# Antibody replacements against a bacterial cytoplasmic protein

The target is a bacterial cytoplasmic protein: MVVGVMELHFALIDNDSLKQKRSVVKRIVHRCRNNFNVSVAEVEDQDFTDRATIGVVAVGNDARYIGGLLDKLEGFVDRLALAELLDAPKTIERY

The starting Fv, with heavy (HC) and light (LC) chains each numbered sequentially: VH: EVQLVESGGGVVQPGRSLRLSCAASEFTFSSHSMHWVRQAPGKGLEWVALIERRTGNKYYADSVKGRFTISRDNSKNTLYLQMNSLRAEDTAVYYCARQATPASGLGSGMDVWGQGTTVTVSS VL: EIVMTQSPAFMSATPGDKVNISCKASQDVQDFLNWYQQKPGEAAIFIIQEVSTLVPGISPRFSGSGYGTDFTLTINNIESEDAAYYFCLQNKVDPYTFGGGTKVEIK

Predicted structure:
Amino acid sequence: MVVGVMELHFALIDNDSLKQKRSVVKRIVHRCRNNFNVSVAEVEDQDFTDRATIGVVAVGNDARYIGGLLDKLEGFVDRLALAELLDAPKTIERY
Amino acid sequence: EVQLVESGGGVVQPGRSLRLSCAASEFTFSSHSMHWVRQAPGKGLEWVALIERRTGNKYYADSVKGRFTISRDNSKNTLYLQMNSLRAEDTAVYYCARQATPASGLGSGMDVWGQGTTVTVSS
Amino acid sequence: EIVMTQSPAFMSATPGDKVNISCKASQDVQDFLNWYQQKPGEAAIFIIQEVSTLVPGISPRFSGSGYGTDFTLTINNIESEDAAYYFCLQNKVDPYTFGGGTKVEIK
Repeated sequence: MVVGVMELHFALIDNDSLKQKRSVVKRIVHRCRNNFNVSVAEVEDQDFTDRATIGVVAVGNDARYIGGLLDKLEGFVDRLALAELLDAPKTIERY
Repeated sequence: EVQLVESGGGVVQPGRSLRLSCAASEFTFSSHSMHWVRQAPGKGLEWVALIERRTGNKYYADSVKGRFTISRDNSKNTLYLQMNSLRAEDTAVYYCARQATPASGLGSGMDVWGQGTTVTVSS
Repeated sequence: EIVMTQSPAFMSATPGDKVNISCKASQDVQDFLNWYQQKPGEAAIFIIQEVSTLVPGISPRFSGSGYGTDFTLTINNIESEDAAYYFCLQNKVDPYTFGGGTKVEIK
């Protein structure tokens, strides 16, 4: 069993509204769920207006496929241009 | 003003190669994903290629896959399209286009286009 | 690849008319649908993002609607400067694909 984990770190430049930040995060999460077979949620920085951390988990049987899936998802969220993607560290482990 | 200027077009024979350049000015080039779009004479727009700003991942239209290569040099603020094994159907005006960023609020649209450079593939 | 079909291919309008341009996707593209305007001999201009959001600086006479596979660009109170080709673009699925275009002329 192969598990892929990715953290998406975003900046929301010039945002001072927590309501607006949560709306942006919700859009990113829904777009990921609708287009990729992954589990995705905001996992840290919930109370910050100007940043967000979204966690992504995928499961499969092939590390190359899972790595490719996470790479495609990273490109996808960056192309959405809903918030500035700062970093997307990934870990792929076999269990 | 933000500008994109294509160059390197010309008349070439089928099977030959050509390299297009797109010079960017008045914006931070490395911050933008970049596209090539072409338009055959009297025809509509055809998306050709994308290079992602962050990952460097490259995507191509099926019609050019394996023959064309998109690339960029951020130190020279220049986008490239290497076109190999050219065919008559590749005859078009080639535009480079900048993708918007989150700072603009314009989503993933191609918000700035160049004037185009003409490629003619003819015997 | 996703085929984007625009209709009509050509239309002629009178100043003041309301014009509708249809764009249909061969597969669900959700709201990943943009509109571009191109005048003859020029590069395209980005006019509508994500179905319905007007690009800043574009006339509010332009509007867009739709979701999934069926989309419409509307030009209210059309003016002579609106004579152009109009293209939809889906950017949900690689490769990105344009519609075939709609030529709008003004009498």

All structures and effects on binding are computed predictions, not measurements.

## HC Arg54→Glu and HC Ala100→Pro

HC Arg54 forms a salt bridge with target Glu74, rests against Asp78 and Leu85, and hydrogen-bonds to the Leu85 backbone. HC Ala100 grazes target Ala81. Predicted affinity falls sharply, and no reliable pose emerges. Glutamate is probably repelled by this acidic patch, though proline may also distort its loop.

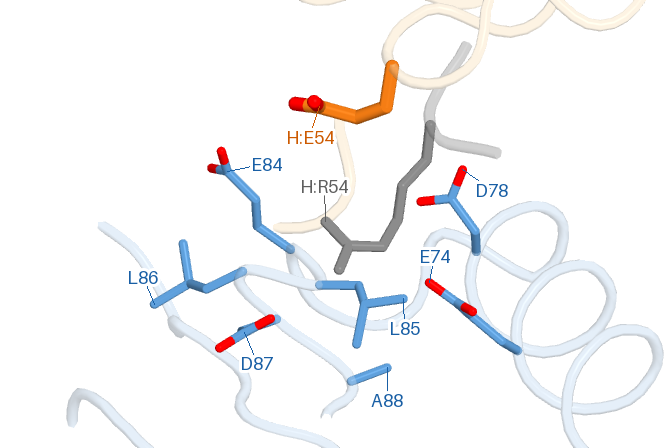
HC Arg54→Glu near target Glu74, Asp78 and Leu85, with the old side chain gray, the new orange and target residues blue. Throughout, dashed lines are the polar contacts of just the one model drawn; the description keeps to bonds found in a majority of the models.

## HC Gln99→Met and LC Lys92→Asn

The original residues only brush target Arg79 and Asn35, respectively. The modelled interaction gets much stronger, making this candidate the running best.

HC Met99 lies against target Arg79, and LC Asn92 hydrogen-bonds to target Arg31 through backbone and side chain. LC Asp94 gains a salt bridge to target Arg79, while LC Asp31 switches from target Arg31 to Arg27. Better engagement of these arginines plausibly outweighs the contacts lost with target Asn35 and Phe76.

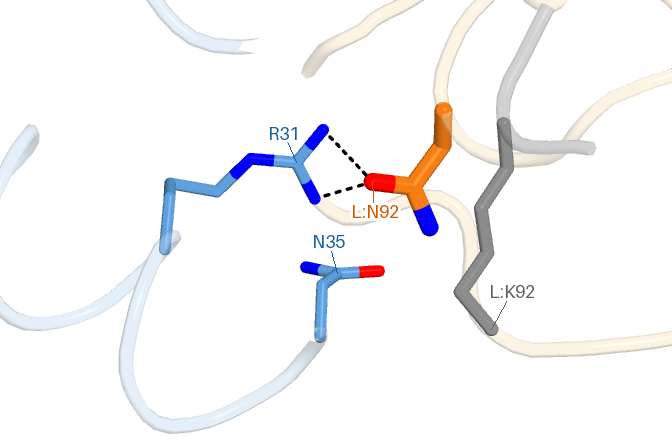
LC Lys92→Asn beside target Arg31 and Asn35.

## HC Ser108→Gly, LC Gln30→Arg and LC Phe32→Tyr

HC Ser108 skims target Arg79 and Ala81, LC Gln30 skims target Arg31, and LC Phe32 leans on target Arg31 and Leu80. Predicted affinity hardly moves, so the running best stands. The tyrosine trades target Leu80 for Arg27 and the other new residues make only glancing contacts, suggesting an even exchange.

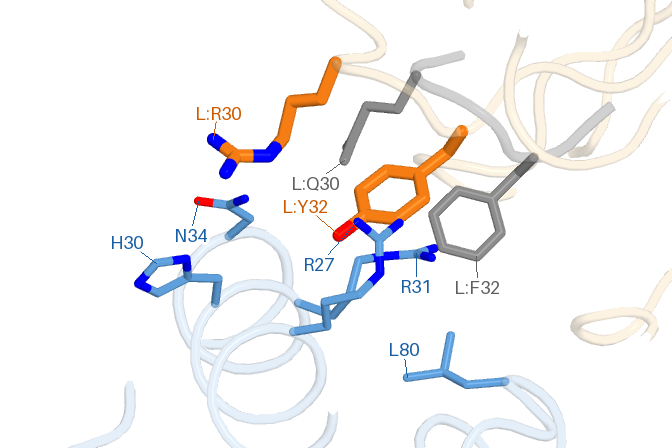
LC Phe32→Tyr and LC Gln30→Arg among target Arg27, His30, Arg31 and Leu80.

## HC Ser108→Tyr

This serine lies at the edge of target Arg79 and Ala81. With tyrosine, predicted affinity decreases. The ring makes little contact, and despite new salt bridges to target Arg31, LC Asn92 and LC Asp94 lose their polar links. The added bulk may displace the light chain.

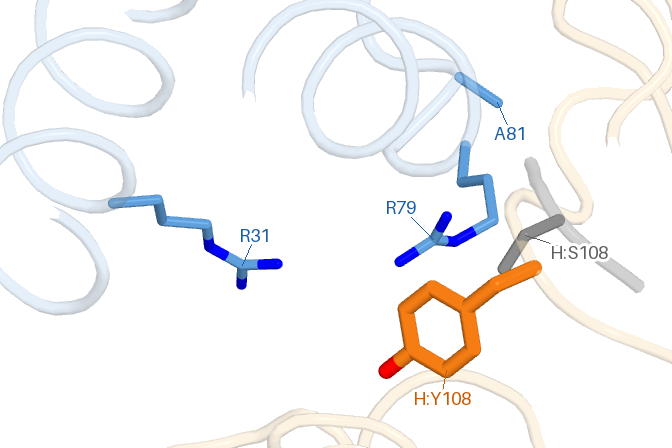
HC Ser108→Tyr near target Arg31, Arg79 and Ala81.

## HC Pro102→Phe and LC Gln30→Lys

HC Pro102 nestles against target Ala81, Ala83 and Glu84, while LC Gln30 brushes target Arg31. The modelled interaction gets weaker. Phenylalanine also reaches target Leu82, but HC Arg53 loses its salt bridge to target Glu84. Lost proline rigidity, or lysine's positive charge beside an arginine, could be responsible.

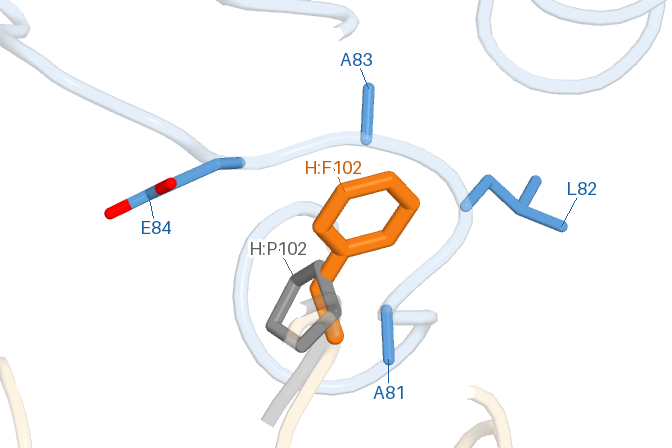
HC Pro102→Phe against target Ala81 through Glu84.

## HC Ser33→Asn

This CDR-H1 serine has no lasting target contact. Predicted affinity rises, and the replacement is kept. Asparagine just reaches target Asp78 and Arg79, while bonds from HC Arg53 to target Glu84 and HC Arg54 to target Leu85 disappear. These contacts do not readily explain the gain.

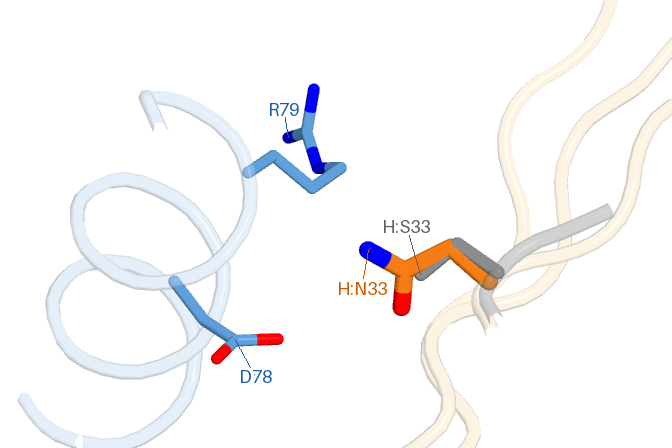
HC Ser33→Asn beside target Asp78 and Arg79.

## HC Glu52→Arg and HC Arg53→Ser

In CDR-H2, HC Glu52 touches target Gly75 and pairs with Arg79, while HC Arg53 pairs with target Asp78. Predicted affinity falls steeply, leaving no dependable pose. The likely cause is removing both salt bridges while setting a positive charge against target Arg79.

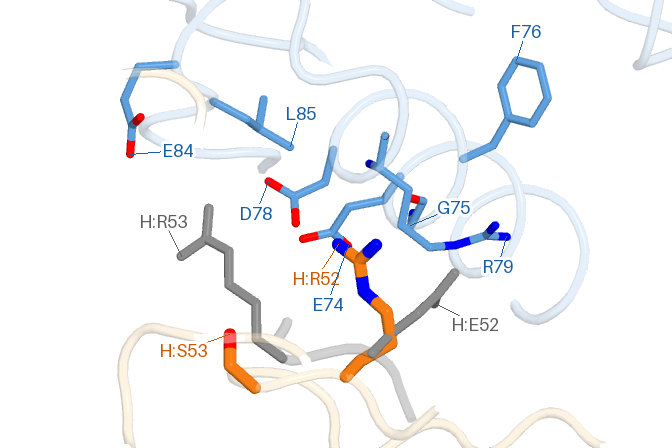
HC Glu52→Arg and HC Arg53→Ser, laid onto the earlier pose, near target Asp78 and Arg79.

## HC Tyr59→Trp

The tyrosine lightly contacts target Lys72 and Arg79. The modelled interaction weakens. Tryptophan keeps only the marginal Arg79 contact, yet HC Arg53 and HC Arg54 recover their lost bonds, so the cause is unclear.

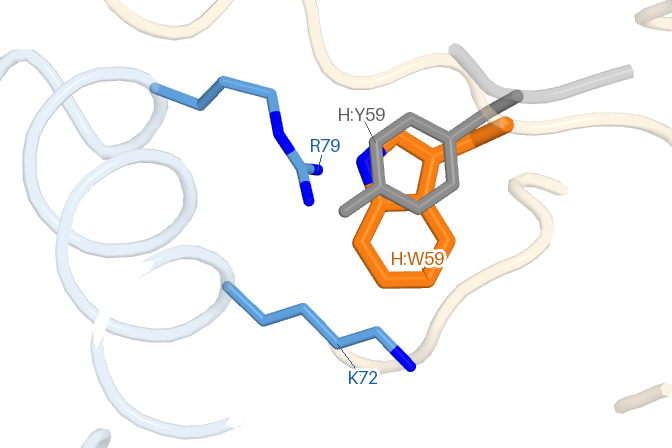
HC Tyr59→Trp near target Lys72 and Arg79.

## HC Met99→Arg and LC Ser52→Gly

HC Met99 rests on target Arg79, whereas LC Ser52 has no steady partner. Predicted affinity decreases. The new arginine scarcely reaches target Arg79, perhaps through charge repulsion. The glycine makes no stable contact, but an indirect effect is possible.

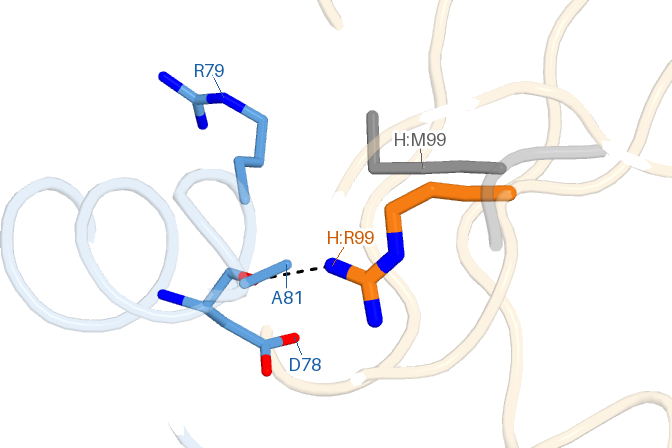
HC Met99→Arg near target Asp78, Arg79 and Ala81.

## HC Leu50→Ile, HC Ala103→Arg and LC Val93→Asn

HC Leu50 lies against target Arg79, HC Ala103 grazes target Ile13 and Glu84, and LC Val93 has no consistent contact. Predicted affinity increases, and all three replacements enter the running best.

HC Arg103 forms a salt bridge with target Glu84, a plausible contributor. The isoleucine stays on target Arg79, now joined by HC Tyr59, and LC Asn93 brushes target Asn35.

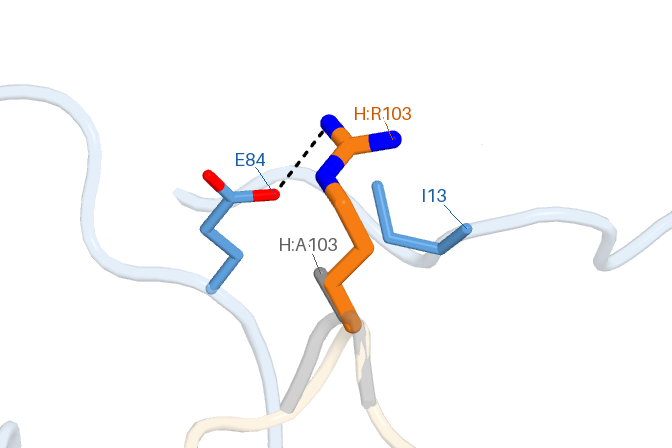
HC Ala103→Arg beside target Ile13 and Glu84.

## HC Arg53→His

The arginine pairs with target Asp78. Predicted affinity is essentially unchanged, and the replacement is not kept. Histidine and HC Asn33 both hydrogen-bond to that aspartate, which may compensate for the missing salt bridge.

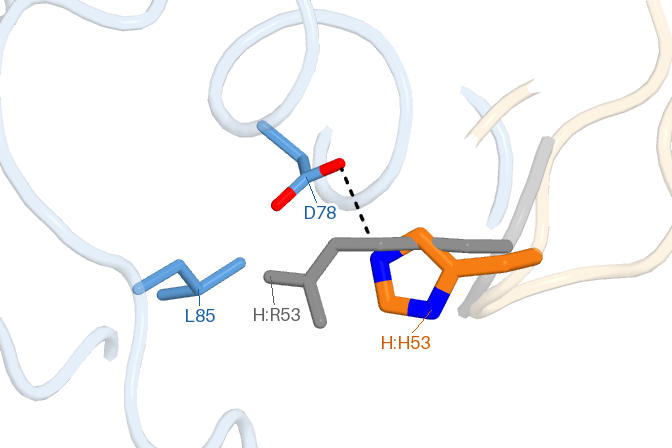
HC Arg53→His near target Asp78 and Leu85.

## HC Glu52→Val and HC Pro102→Ala

The glutamate engages target Gly75 and Arg79, and the proline covers target Ala81, Ala83 and Glu84. The modelled interaction becomes far weaker, and the binder cannot be placed with confidence. Valine cannot form the salt bridge and alanine may loosen CDR-H3; either could matter.

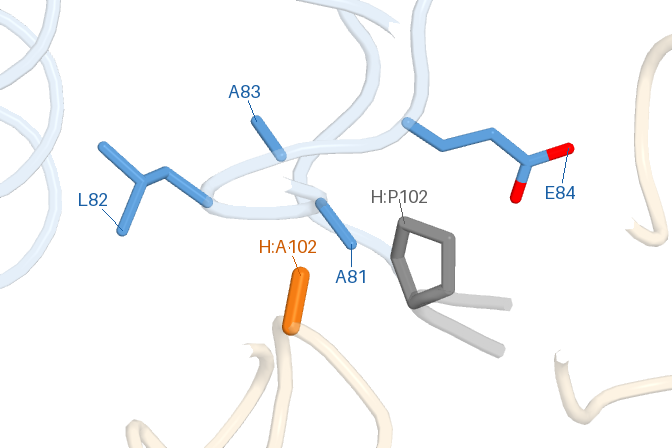
HC Pro102→Ala against target Ala81 through Glu84.

## HC Arg53→Lys, HC Thr55→Tyr and LC Asp94→Tyr

HC Arg53 pairs with target Asp78, HC Thr55 rests on target Glu74, and LC Asp94 pairs with target Arg79. A large fall in predicted affinity follows.

Lysine preserves its salt bridge and HC Tyr55 hydrogen-bonds to target Glu74, but LC Tyr94 offers target Arg79 only packing. HC Arg103 also loses its salt bridge to target Glu84. The lost charge pairs probably outweigh the new contacts.

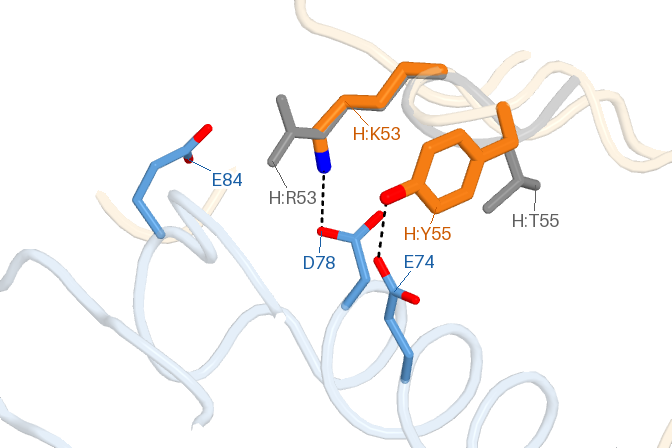
HC Thr55→Tyr and HC Arg53→Lys near target Glu74, Asp78 and Glu84, with the old binder laid onto the new pose.

## HC Tyr59→Trp and HC Gly107→Trp

HC Tyr59 now leans on target Arg79, and HC Gly107 skims target Ala81. Predicted affinity decreases greatly. HC Trp107 meets target Leu82, but HC Trp59 only grazes target Lys72 and Arg79. Two bulky rings may be hard to accommodate together.

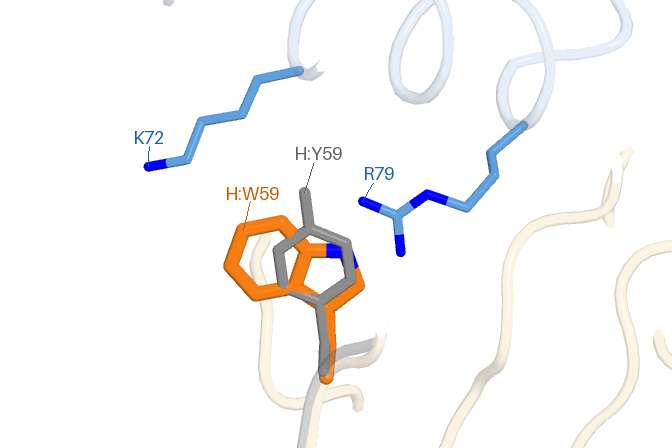
HC Tyr59→Trp beside target Lys72 and Arg79.

## HC Thr55→Gln and HC Tyr59→Glu

These residues sit against target Glu74 and Arg79, respectively. The modelled interaction gets weaker. Glutamine touches target Asp71 and hydrogen-bonds to Glu74, while glutamate pairs with target Lys72. Such polar links compete with water and may not repay the lost aromatic packing.

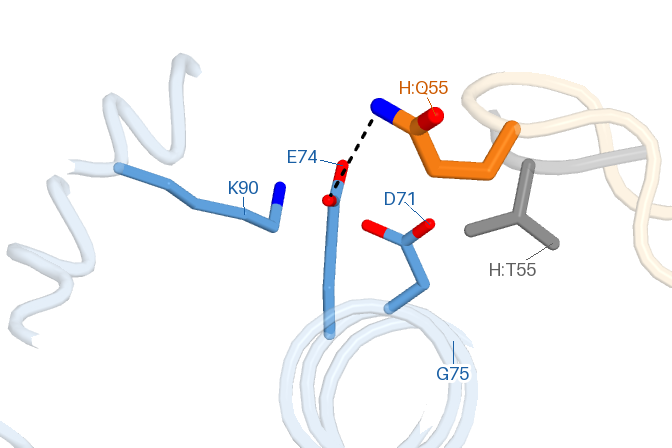
HC Thr55→Gln near target Asp71 and Glu74.

## HC Tyr59→Gln and HC Arg103→Gln

The tyrosine flanks target Arg79, and the arginine pairs with target Glu84. Predicted affinity falls a long way. HC Gln59 hardly reaches target Arg79, HC Gln103 settles on target Ile13, and LC Asn92 loses its hydrogen bonds to target Arg31. The losses probably add up, even though HC Arg53 takes over the Glu84 salt bridge.

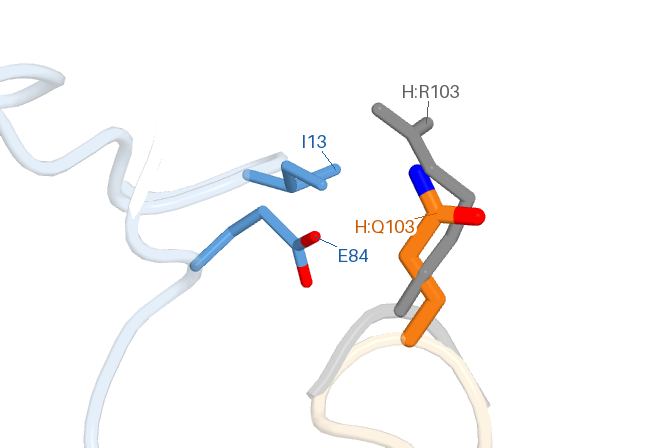
HC Arg103→Gln beside target Ile13 and Glu84.

## HC Gly56→Leu and LC Gln30→Glu

HC Gly56 makes no stable contact, and LC Gln30 brushes target Arg31. The modelled interaction gets stronger, and both replacements are carried forward.

LC Glu30 forms salt bridges with target Arg27 and Arg31, suggesting that negative charge suits this basic patch. The leucine finds no partner but may reshape CDR-H2: HC Arg54 exchanges packing for a salt bridge to target Asp87, and HC Arg53 bonds to the target Leu85 backbone.

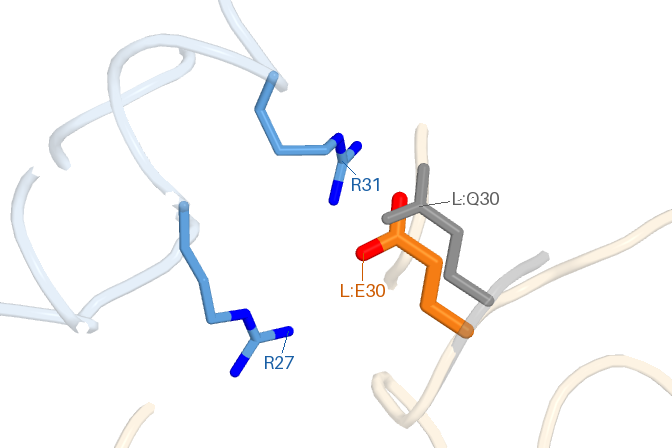
LC Gln30→Glu beside target Arg27 and Arg31.

## HC Tyr59→Trp alongside HC Leu56 and LC Glu30

The tyrosine still rests on target Arg79. Predicted affinity holds about level, and the running best is retained. Tryptophan now lies against target Lys72, possibly offsetting the lost packing, so its cost appears to depend on the surrounding sequence.

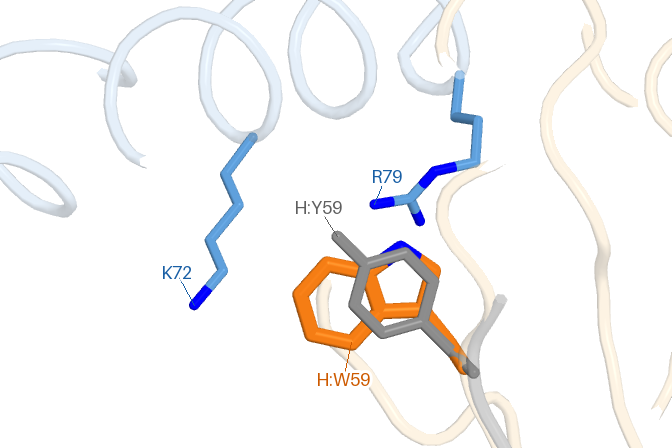
HC Tyr59→Trp with target Lys72 and Arg79.

## What the predictions favor

The overall best is the candidate that adds HC Gly56→Leu and LC Gln30→Glu: VH: EVQLVESGGGVVQPGRSLRLSCAASEFTFSSHNMHWVRQAPGKGLEWVAIIERRTLNKYYADSVKGRFTISRDNSKNTLYLQMNSLRAEDTAVYYCARMATPRSGLGSGMDVWGQGTTVTVSS VL: EIVMTQSPAFMSATPGDKVNISCKASQDVEDFLNWYQQKPGEAAIFIIQEVSTLVPGISPRFSGSGYGTDFTLTINNIESEDAAYYFCLQNNNDPYTFGGGTKVEIK

It also carries HC Ser33→Asn, Leu50→Ile, Gln99→Met and Ala103→Arg, with LC Lys92→Asn and Val93→Asn. Its predicted affinity is far above that of the start, and its interface is modelled with confidence.

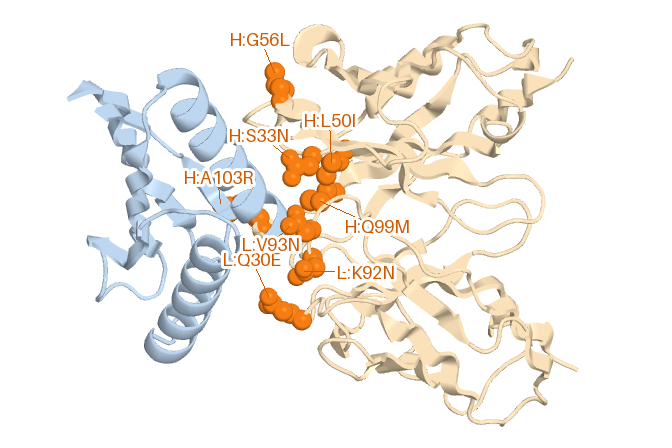
The final complex, with the target pale blue, the binder pale orange and side chains that differ from the start as orange spheres.

The predictions favor surrounding target Arg79 with acids at HC 52 and LC 94, uncharged packing from HC Ile50, Tyr59 and Met99, and a hydrogen bond from LC Tyr96. The target's acidic Glu74, Asp78, Glu84 and Asp87 suit arginines at HC 53, 54 and 103, supported by HC Asn33, although histidine serves about equally at HC 53. Target Arg27 and Arg31 suit acids at LC 30 and 31, with an aromatic ring at LC 32 and hydrogen bonding from LC Asn92. Compact HC Pro102 fits the target's Ala81–Glu84 stretch.

Most replacements come in groups, so individual roles remain inferences. On that basis, the predictions argue against reversing or removing the charges at HC 52, 54 and 103 or LC 94, placing arginine at HC 99, and adding large rings at HC 102, 107 or 108.